# Redesigning a minibinder against human fibroblast growth factor 10

The target is human fibroblast growth factor 10: QALGQDMVSPEATNSSSSSFSSPSSAGRHVRSYNHLQGDVRWRKLFSFTKYFLKIEKNGKVSGTKKENCPYSILEITSVEIGVVAVKAINSNYYLAMNKKGKLYGSKEFNNDCKLKERIEENGYNTYASFNWQHNGRQMYVALNGKGAPRRGQKTRRKNTSAHFLPMVVHS

The starting minibinder is: MSEKLQKRLEKLKKRLEKLKERGIKGNESELLELLIERFDIIEEAGEMDEDAFALFMQFRAAFNSQ

Backbone model:
Amino acid sequence: QALGQDMVSPEATNSSSSSFSSPSSAGRHVRSYNHLQGDVRWRKLFSFTKYFLKIEKNGKVSGTKKENCPYSILEITSVEIGVVAVKAINSNYYLAMNKKGKLYGSKEFNNDCKLKERIEENGYNTYASFNWQHNGRQMYVALNGKGAPRRGQKTRRKNTSAHFLPMVVHS
Amino acid sequence: MSEKLQKRLEKLKKRLEKLKERGIKGNESELLELLIERFDIIEEAGEMDEDAFALFMQFRAAFNSQ
Repeated sequence: QALGQDMVSPEATNSSSSSFSSPSSAGRHVRSYNHLQGDVRWRKLFSFTKYFLKIEKNGKVSGTKKENCPYSILEITSVEIGVVAVKAINSNYYLAMNKKGKLYGSKEFNNDCKLKERIEENGYNTYASFNWQHNGRQMYVALNGKGAPRRGQKTRRKNTSAHFLPMVVHS
Repeated sequence: MSEKLQKRLEKLKKRLEKLKERGIKGNESELLELLIERFDIIEEAGEMDEDAFALFMQFRAAFNSQ
């Protein structure tokens, strides 16, 4: 099911039908096809506070200024429209937020690992817990000025500490 | 934003353009340095005008082009 079986049917996956009707053909056949292969991206997430988000082998979520840190290489998978799972490939942890707003690394995919991904009006991305709120307000993934994770109940959509720029990973 | 900061932003635009001419691939560290300078400008300004936003969108595209 990790092949997106929740999001795709066996032969006509939700994005993997071999031909996707494309209104324009300007050399886009292959690229349109890629857009429908399930939304899996390898990215680093660079915060406005100038840290790459990482999850180390001990499961700790934090930030690093090292642009070549292997623990900041994240696989971002679409699990629902506008909802992603974020997995640190080299430590095998999902980025997770529990009901209390604590960011942690989870070995297992669970409800804490579902994050609403949005592009905000200032052009940055935010990642909010899909399942958990505090006093009716969304809780956001955020790294403070020291690169430490903020508790979700202290976060707001407009806090720059919750603003990330995704960056393509080059090997 | 102030004239001083706008000049810094304009110089940054020119540096980004030259980097694009040389190629982003293989020069990601330099691209990151430019982005950090932009972040510093915005933090000092306390605001983001249309020019700063347009520049950020160029960085966003550059980091995600392949």

All structures and effects described here come from computational prediction of the interface, not from measurement.

## F39->Q, D40->S and E50->D

On binder helix 2, F39 lies against target F46, F48, K50 and Y124, while D40 forms a salt bridge with that same lysine. Binder E50, on helix 3, has no consistent partner on the target.

With all three changed, predicted binding is improved, and this variant becomes the reference, the design on which further changes are made. Q39 stays against target F48 and adds hydrogen bonds to the backbone of S47 and F48. S40 hydrogen-bonds to target K50, and D50 remains out of contact. Glutamine may help by satisfying backbone groups that a phenyl ring can only cover, but the individual contributions cannot be separated.

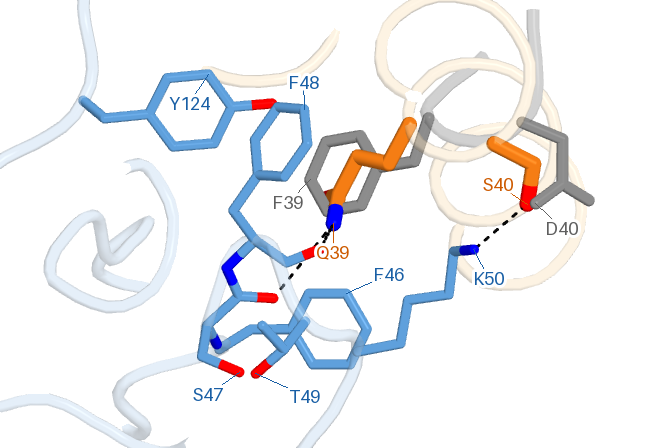
F39->Q and D40->S, with old side chains in gray, new ones in orange, and target residues including F46, S47, F48 and K50 in blue. Here and below, any dashes link polar atoms that lie close in one sampled model; a bond that most other predictions lack is treated as absent in the text.

## F56->N

Binder F56, on helix 3, rests on target G123, Y124 and L165. The asparagine variant ranks far better and is carried forward.

N56 keeps contact with target Y124 and hydrogen-bonds to the backbone of N122. Other binder residues gain contacts too: L35 with target L165, F53 with G123, and R60 with I119. The smaller side chain probably lets the helices settle more closely, and the hydrogen bond may add to that.

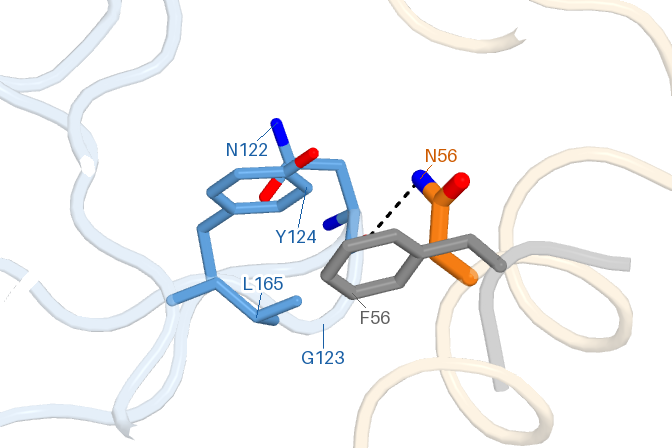
F56->N beside target N122, G123, Y124 and L165.

## F53->I

One turn earlier on helix 3, F53 covers target E121, N122 and G123. Isoleucine leaves predicted binding essentially unchanged, so the reference keeps F53.

I53 reaches only target N122, while binder M57 picks up G123 and binder Q66 meets target E11. The aromatic ring appears dispensable, perhaps because a neighbor takes over part of its footprint.

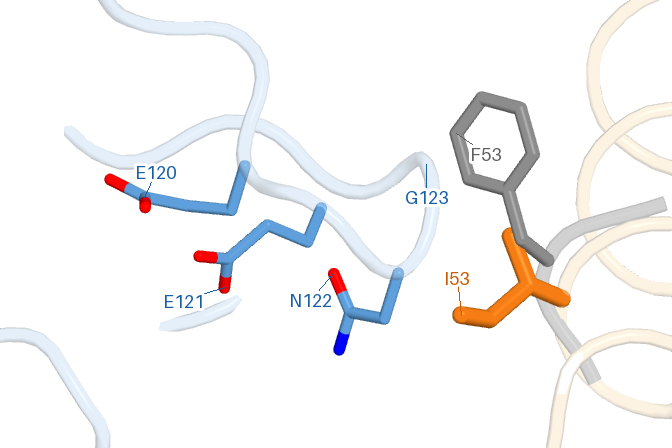
F53->I with the target stretch from E120 to G123.

## F53->K and N56->G

Here binder F53, lying across target E121 to G123, changes together with N56, which touches target Y124 and bonds to the N122 backbone. The pair ranks slightly better and gives the new reference.

K53 runs along target E121 and N122 and forms a salt bridge with the glutamate. G56 only grazes the surface, but binder R38 gains a hydrogen bond to target Y124, and binder M48 and M57 meet target F48 and G123, respectively. Either charge pairing or a closer fit could be responsible. Since the N56 hydrogen bond can be given up, the earlier gain at that position may owe more to removing bulk.

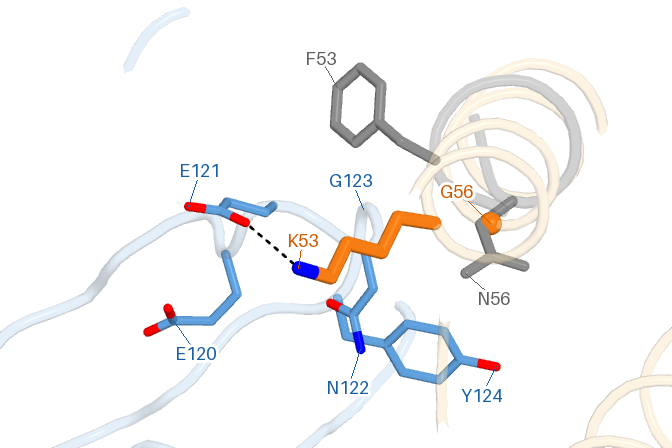
F53->K and N56->G with target residues E120 through Y124.

## I36->F and S40->N

On helix 2, I36 sits against target F46 and K50, and S40 hydrogen-bonds to the lysine. Predicted binding is reduced by this pair, and neither change is kept.

F36 touches target F46 but not K50, whose hydrogen bond passes to N40. Despite some new contacts from helix 3, binder L32 loses target F52, and binder Q39 loses both F46 and its bond to the S47 backbone. The replacements seem to disturb the seating of helix 2, though which matters more is unresolved.

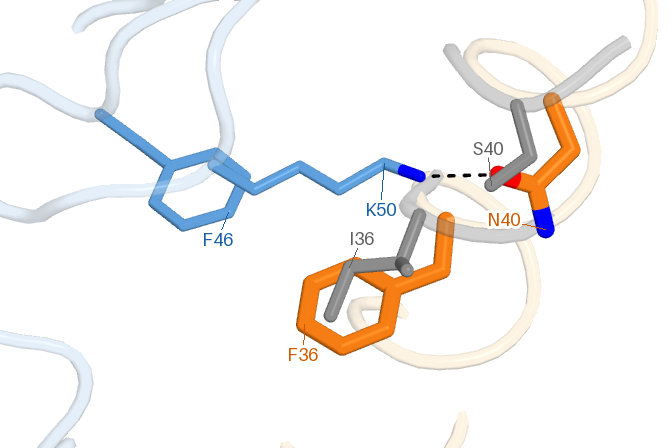
I36->F and S40->N next to target F46 and K50.

## S40->D, G56->A and A61->E

In the reference, binder S40 bonds to target K50, G56 skims target N122, G123 and L165, and A61 on helix 3 makes no lasting contact. This variant ranks far worse and is dropped.

D40 restores its salt bridge to target K50, but binder E43 loses its own. The hydrogen bonds from binder R38 to target Y124 and from Q39 to the target S47 backbone also disappear. A56 just brushes target N122, and E61 finds no partner. A methyl group at a close approach could be costly, as could the added negative charge, but no single change can be blamed.

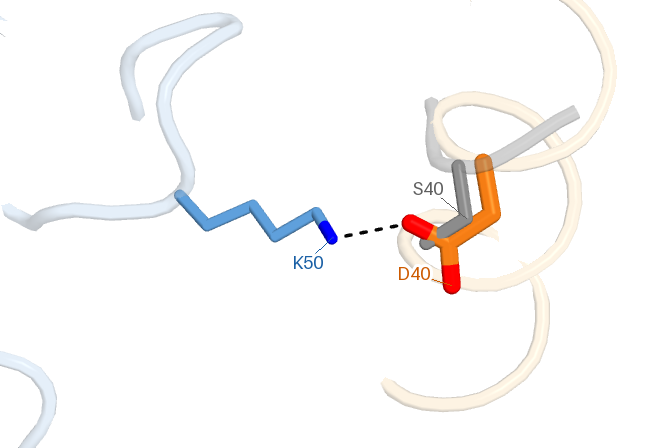
S40->D with target K50.

## E28->T and F59->V

Binder E28, early in helix 2, leans on target H170, while F59 on helix 3 has only glancing contact with target L165. Changing both greatly reduces predicted binding, and the reference stands.

T28 hydrogen-bonds to target H170, and V59 remains marginal. Binder S29, however, loses its bond to target E67, and binder L32 trades target F52 and E67 for M167. This suggests a shift of helix 2 that new contacts from binder L35 and R38 do not repay. F59 might also support the binder's own fold.

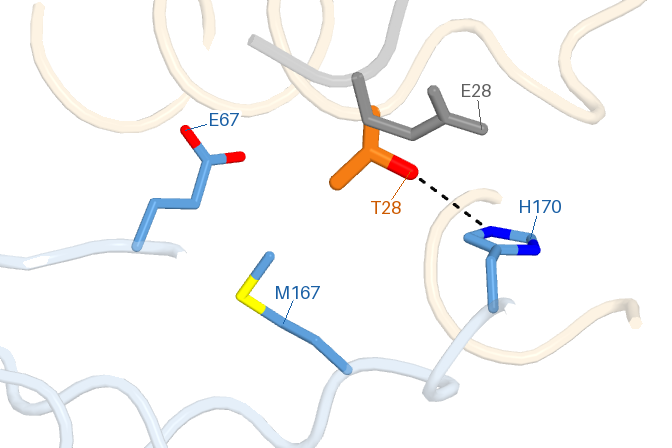
E28->T among target E67, M167 and H170.

## S29->Y and L35->Y

Both positions are on helix 2, where S29 hydrogen-bonds to target E67 and L35 nestles against target F46 and L165. The double tyrosine variant ranks far worse and is set aside.

The binder can no longer be placed reliably, so its new contacts cannot be interpreted. Large rings plausibly fail to fit where serine and leucine already reach the target.

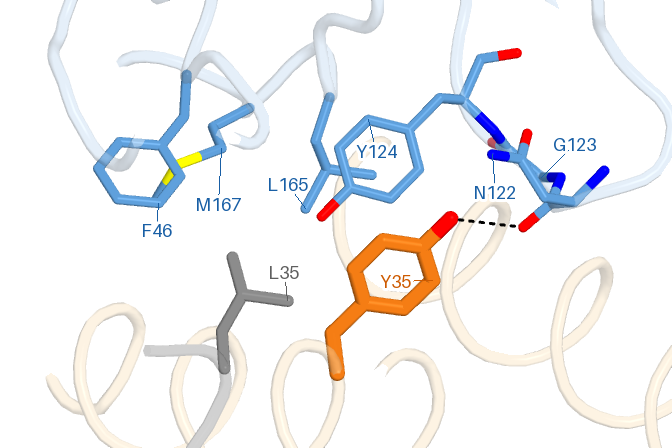
L35->Y with target residues including F46, Y124, L165 and M167.

## I42->F and G56->Q

Binder I42, on helix 2, touches target F48, and G56 passes lightly over target N122, G123 and L165. Predicted binding is sharply reduced, so both changes are discarded.

The modelled placement is again too uncertain to read. Crowding by glutamine would fit the earlier benefit of shrinking position 56, but a cost from F42 cannot be excluded.

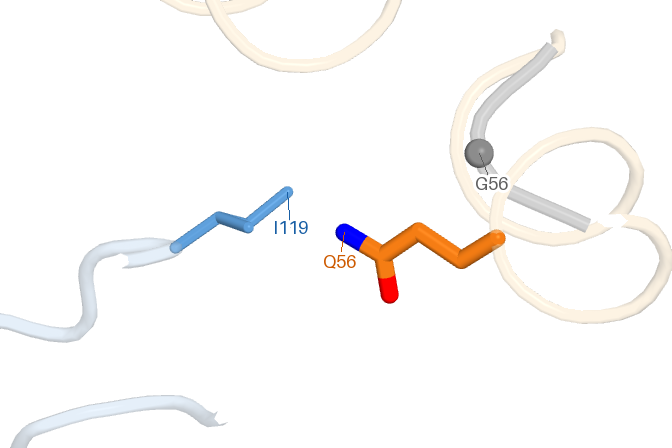
G56->Q near target I119, with the old binder superimposed on the new pose.

## R38->L and I42->W

On helix 2, R38 donates a hydrogen bond to target Y124, and I42 contacts target F48. The variant ranks about level with the reference, which is retained.

L38 has no stable target contact, whereas W42 spans target F48, N122 and T160. Binder M57 gains a backbone hydrogen bond with target N122, while Q39 loses its bond to target S47. Gains and losses may cancel. Position 42 can apparently hold a large ring, at least alongside L38, which casts more suspicion on Q56 in the previous variant.

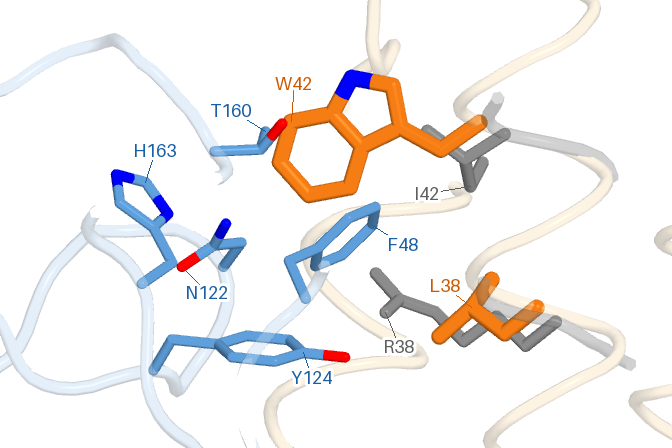
R38->L and I42->W with target F48, N122, Y124, T160 and H163.

## L5->A and E33->K

Neither L5 on binder helix 1 nor E33 on helix 2 makes a persistent contact with the target. Predicted binding is slightly improved, and both changes enter the reference.

A5 and K33 also stay off the target, so the contacts do not explain the gain. An indirect effect on the fold or overall charge is possible.

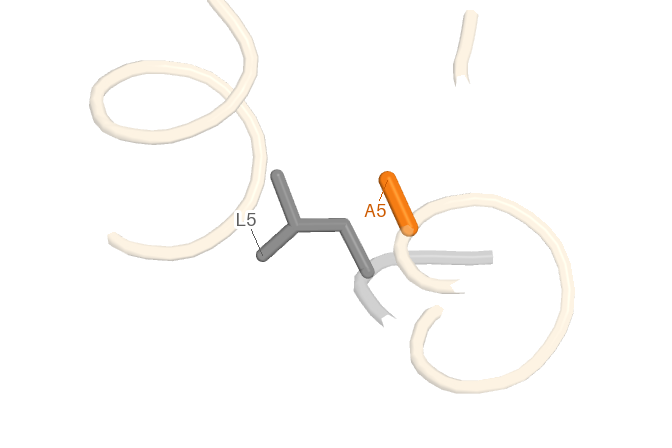
L5->A, with no target residue near enough to draw.

## L35->D and R60->S

Binder L35 lies on target F46 and L165. From helix 3, R60 stretches over target I119, G123, L165 and P166, hydrogen-bonding to N125 and the G123 backbone. Their joint replacement ranks far worse and is not kept.

No dependable arrangement of the complex emerges. Aspartate would put a charge against a hydrophobic patch, and serine is probably too short to reproduce the arginine's network, so either could do the damage.

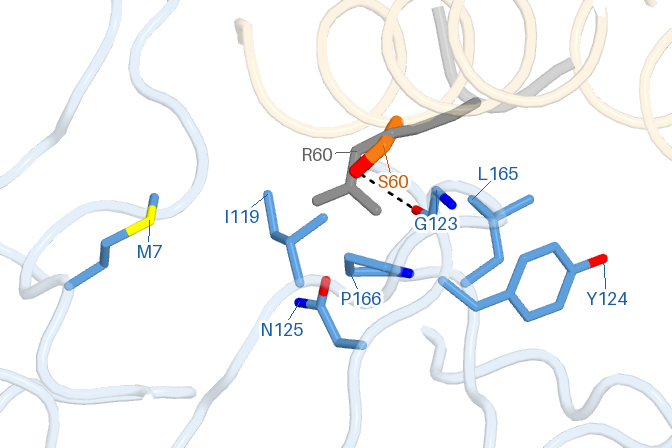
R60->S with target residues including I119, G123, N125, L165 and P166.

## A61->I

Binder A61 follows that arginine on helix 3 but does not itself engage the target. With isoleucine, predicted binding is about the same, and alanine stays.

I61 gains no partner. Elsewhere, binder E28 moves from target H170 to S171, and binder M57 makes a backbone hydrogen bond with target N122, without evident net benefit.

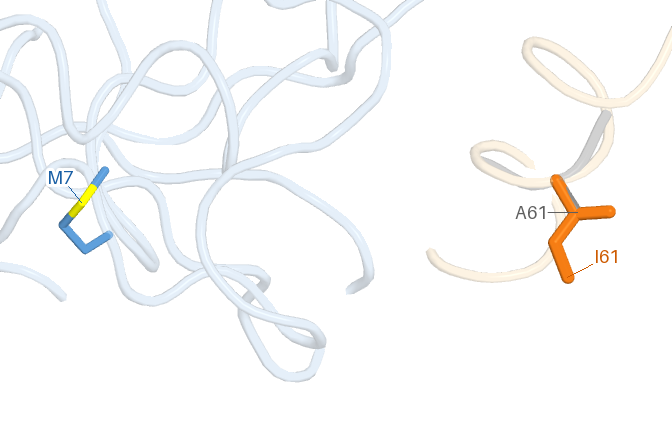
A61->I with target M7.

## A61->S

The same noncontacting alanine now becomes a small polar residue. The ranking hardly moves, and the reference is kept.

S61 likewise makes no regular target contact. Tolerance of both serine and isoleucine suggests that this position contributes little to the interface.

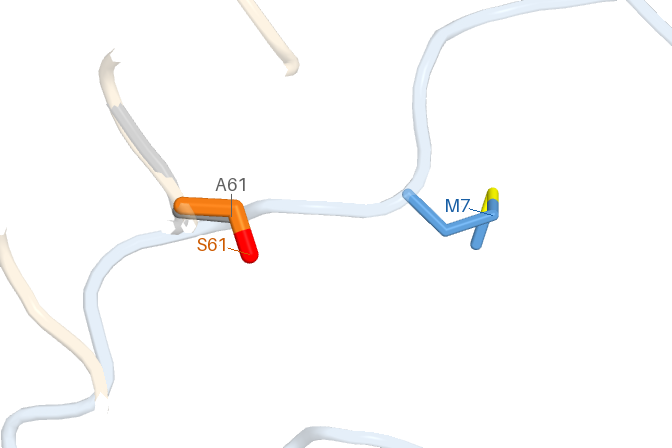
A61->S with target M7.

## I36->W

Binder I36, against target F46 and K50, now changes on its own. Predicted binding is effectively unchanged, and tryptophan is not adopted.

W36 retains only target F46. Binder E43 loses its salt bridge to target K50 and E28 leaves target H170, while helix 3 gains contacts, including Q66 with target V168. Because so large a ring is tolerated, bulk at position 36 alone is unlikely to explain the setback with I36->F and S40->N.

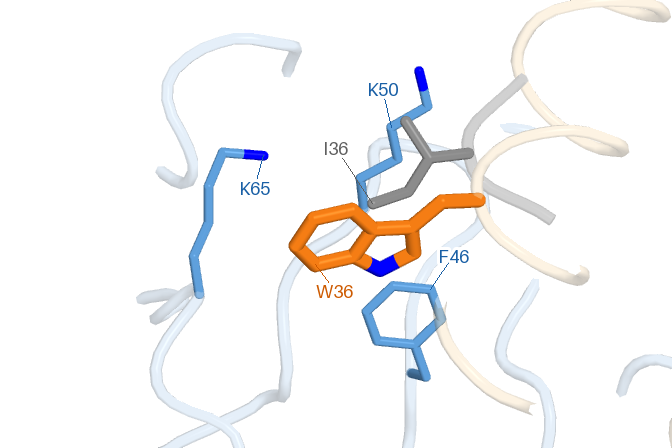
I36->W beside target F46, K50 and K65.

## The design with L5->A, E33->K, F39->Q, D40->S, E50->D, F53->K and F56->G

The best design overall is the last reference: MSEKAQKRLEKLKKRLEKLKERGIKGNESELLKLLIERQSIIEEAGEMDDDAKALGMQFRAAFNSQ

It ranks far better than the starting design, and its interface is predicted with confidence. The largest step up comes from F56->N, at a position that ends as glycine.

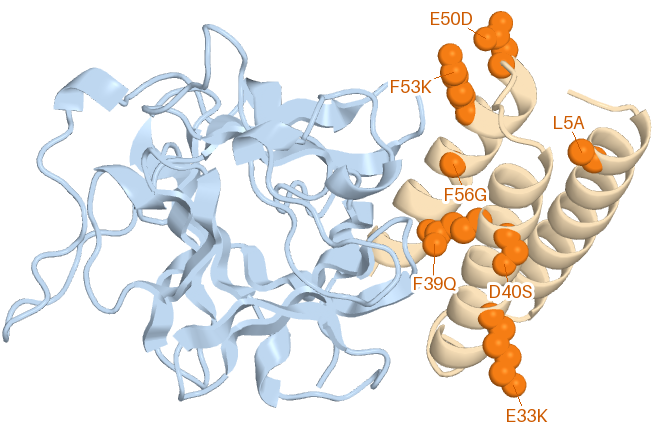
The final complex, with the target in pale blue, the binder in pale orange, and side chains that differ from the start as orange spheres.

## What this target wants from a binder

Along helix 2, the predictions favor hydrophobic side chains at binder positions 32, 35 and 36, gathered around target F46 and extending to F52 and L165, with another at 42 against target F48. Positions 36 and 42 can accommodate tryptophan, though neither variant gains overall. Around this patch, the favored designs use polar residues: binder S29 for target E67, Q39 for the backbone of target S47 and F48, and S40 and E43 for target K50.

On helix 3, the clearest predicted preference is for asparagine or glycine over phenylalanine at 56, facing target N122 to Y124. Lysine at 53 complements target E121. Binder R60 supplies a long, hydrogen-bonding side chain for target G123 and N125, while binder F63 and N64 engage the target strand from L165 to V168 through nonpolar contact and hydrogen bonds to its backbone. Binder L32, E43, F63 and N64 are never varied, so their roles rest on modelled contacts alone.

The predictions disfavor variants with tyrosines at 29 and 35, aspartate at 35 with serine at 60, threonine at 28 with valine at 59, aspartate or asparagine at 40, and alanine or glutamine at 56. All of these come from combined changes, so they are cautions about those combinations more than verdicts on single residues.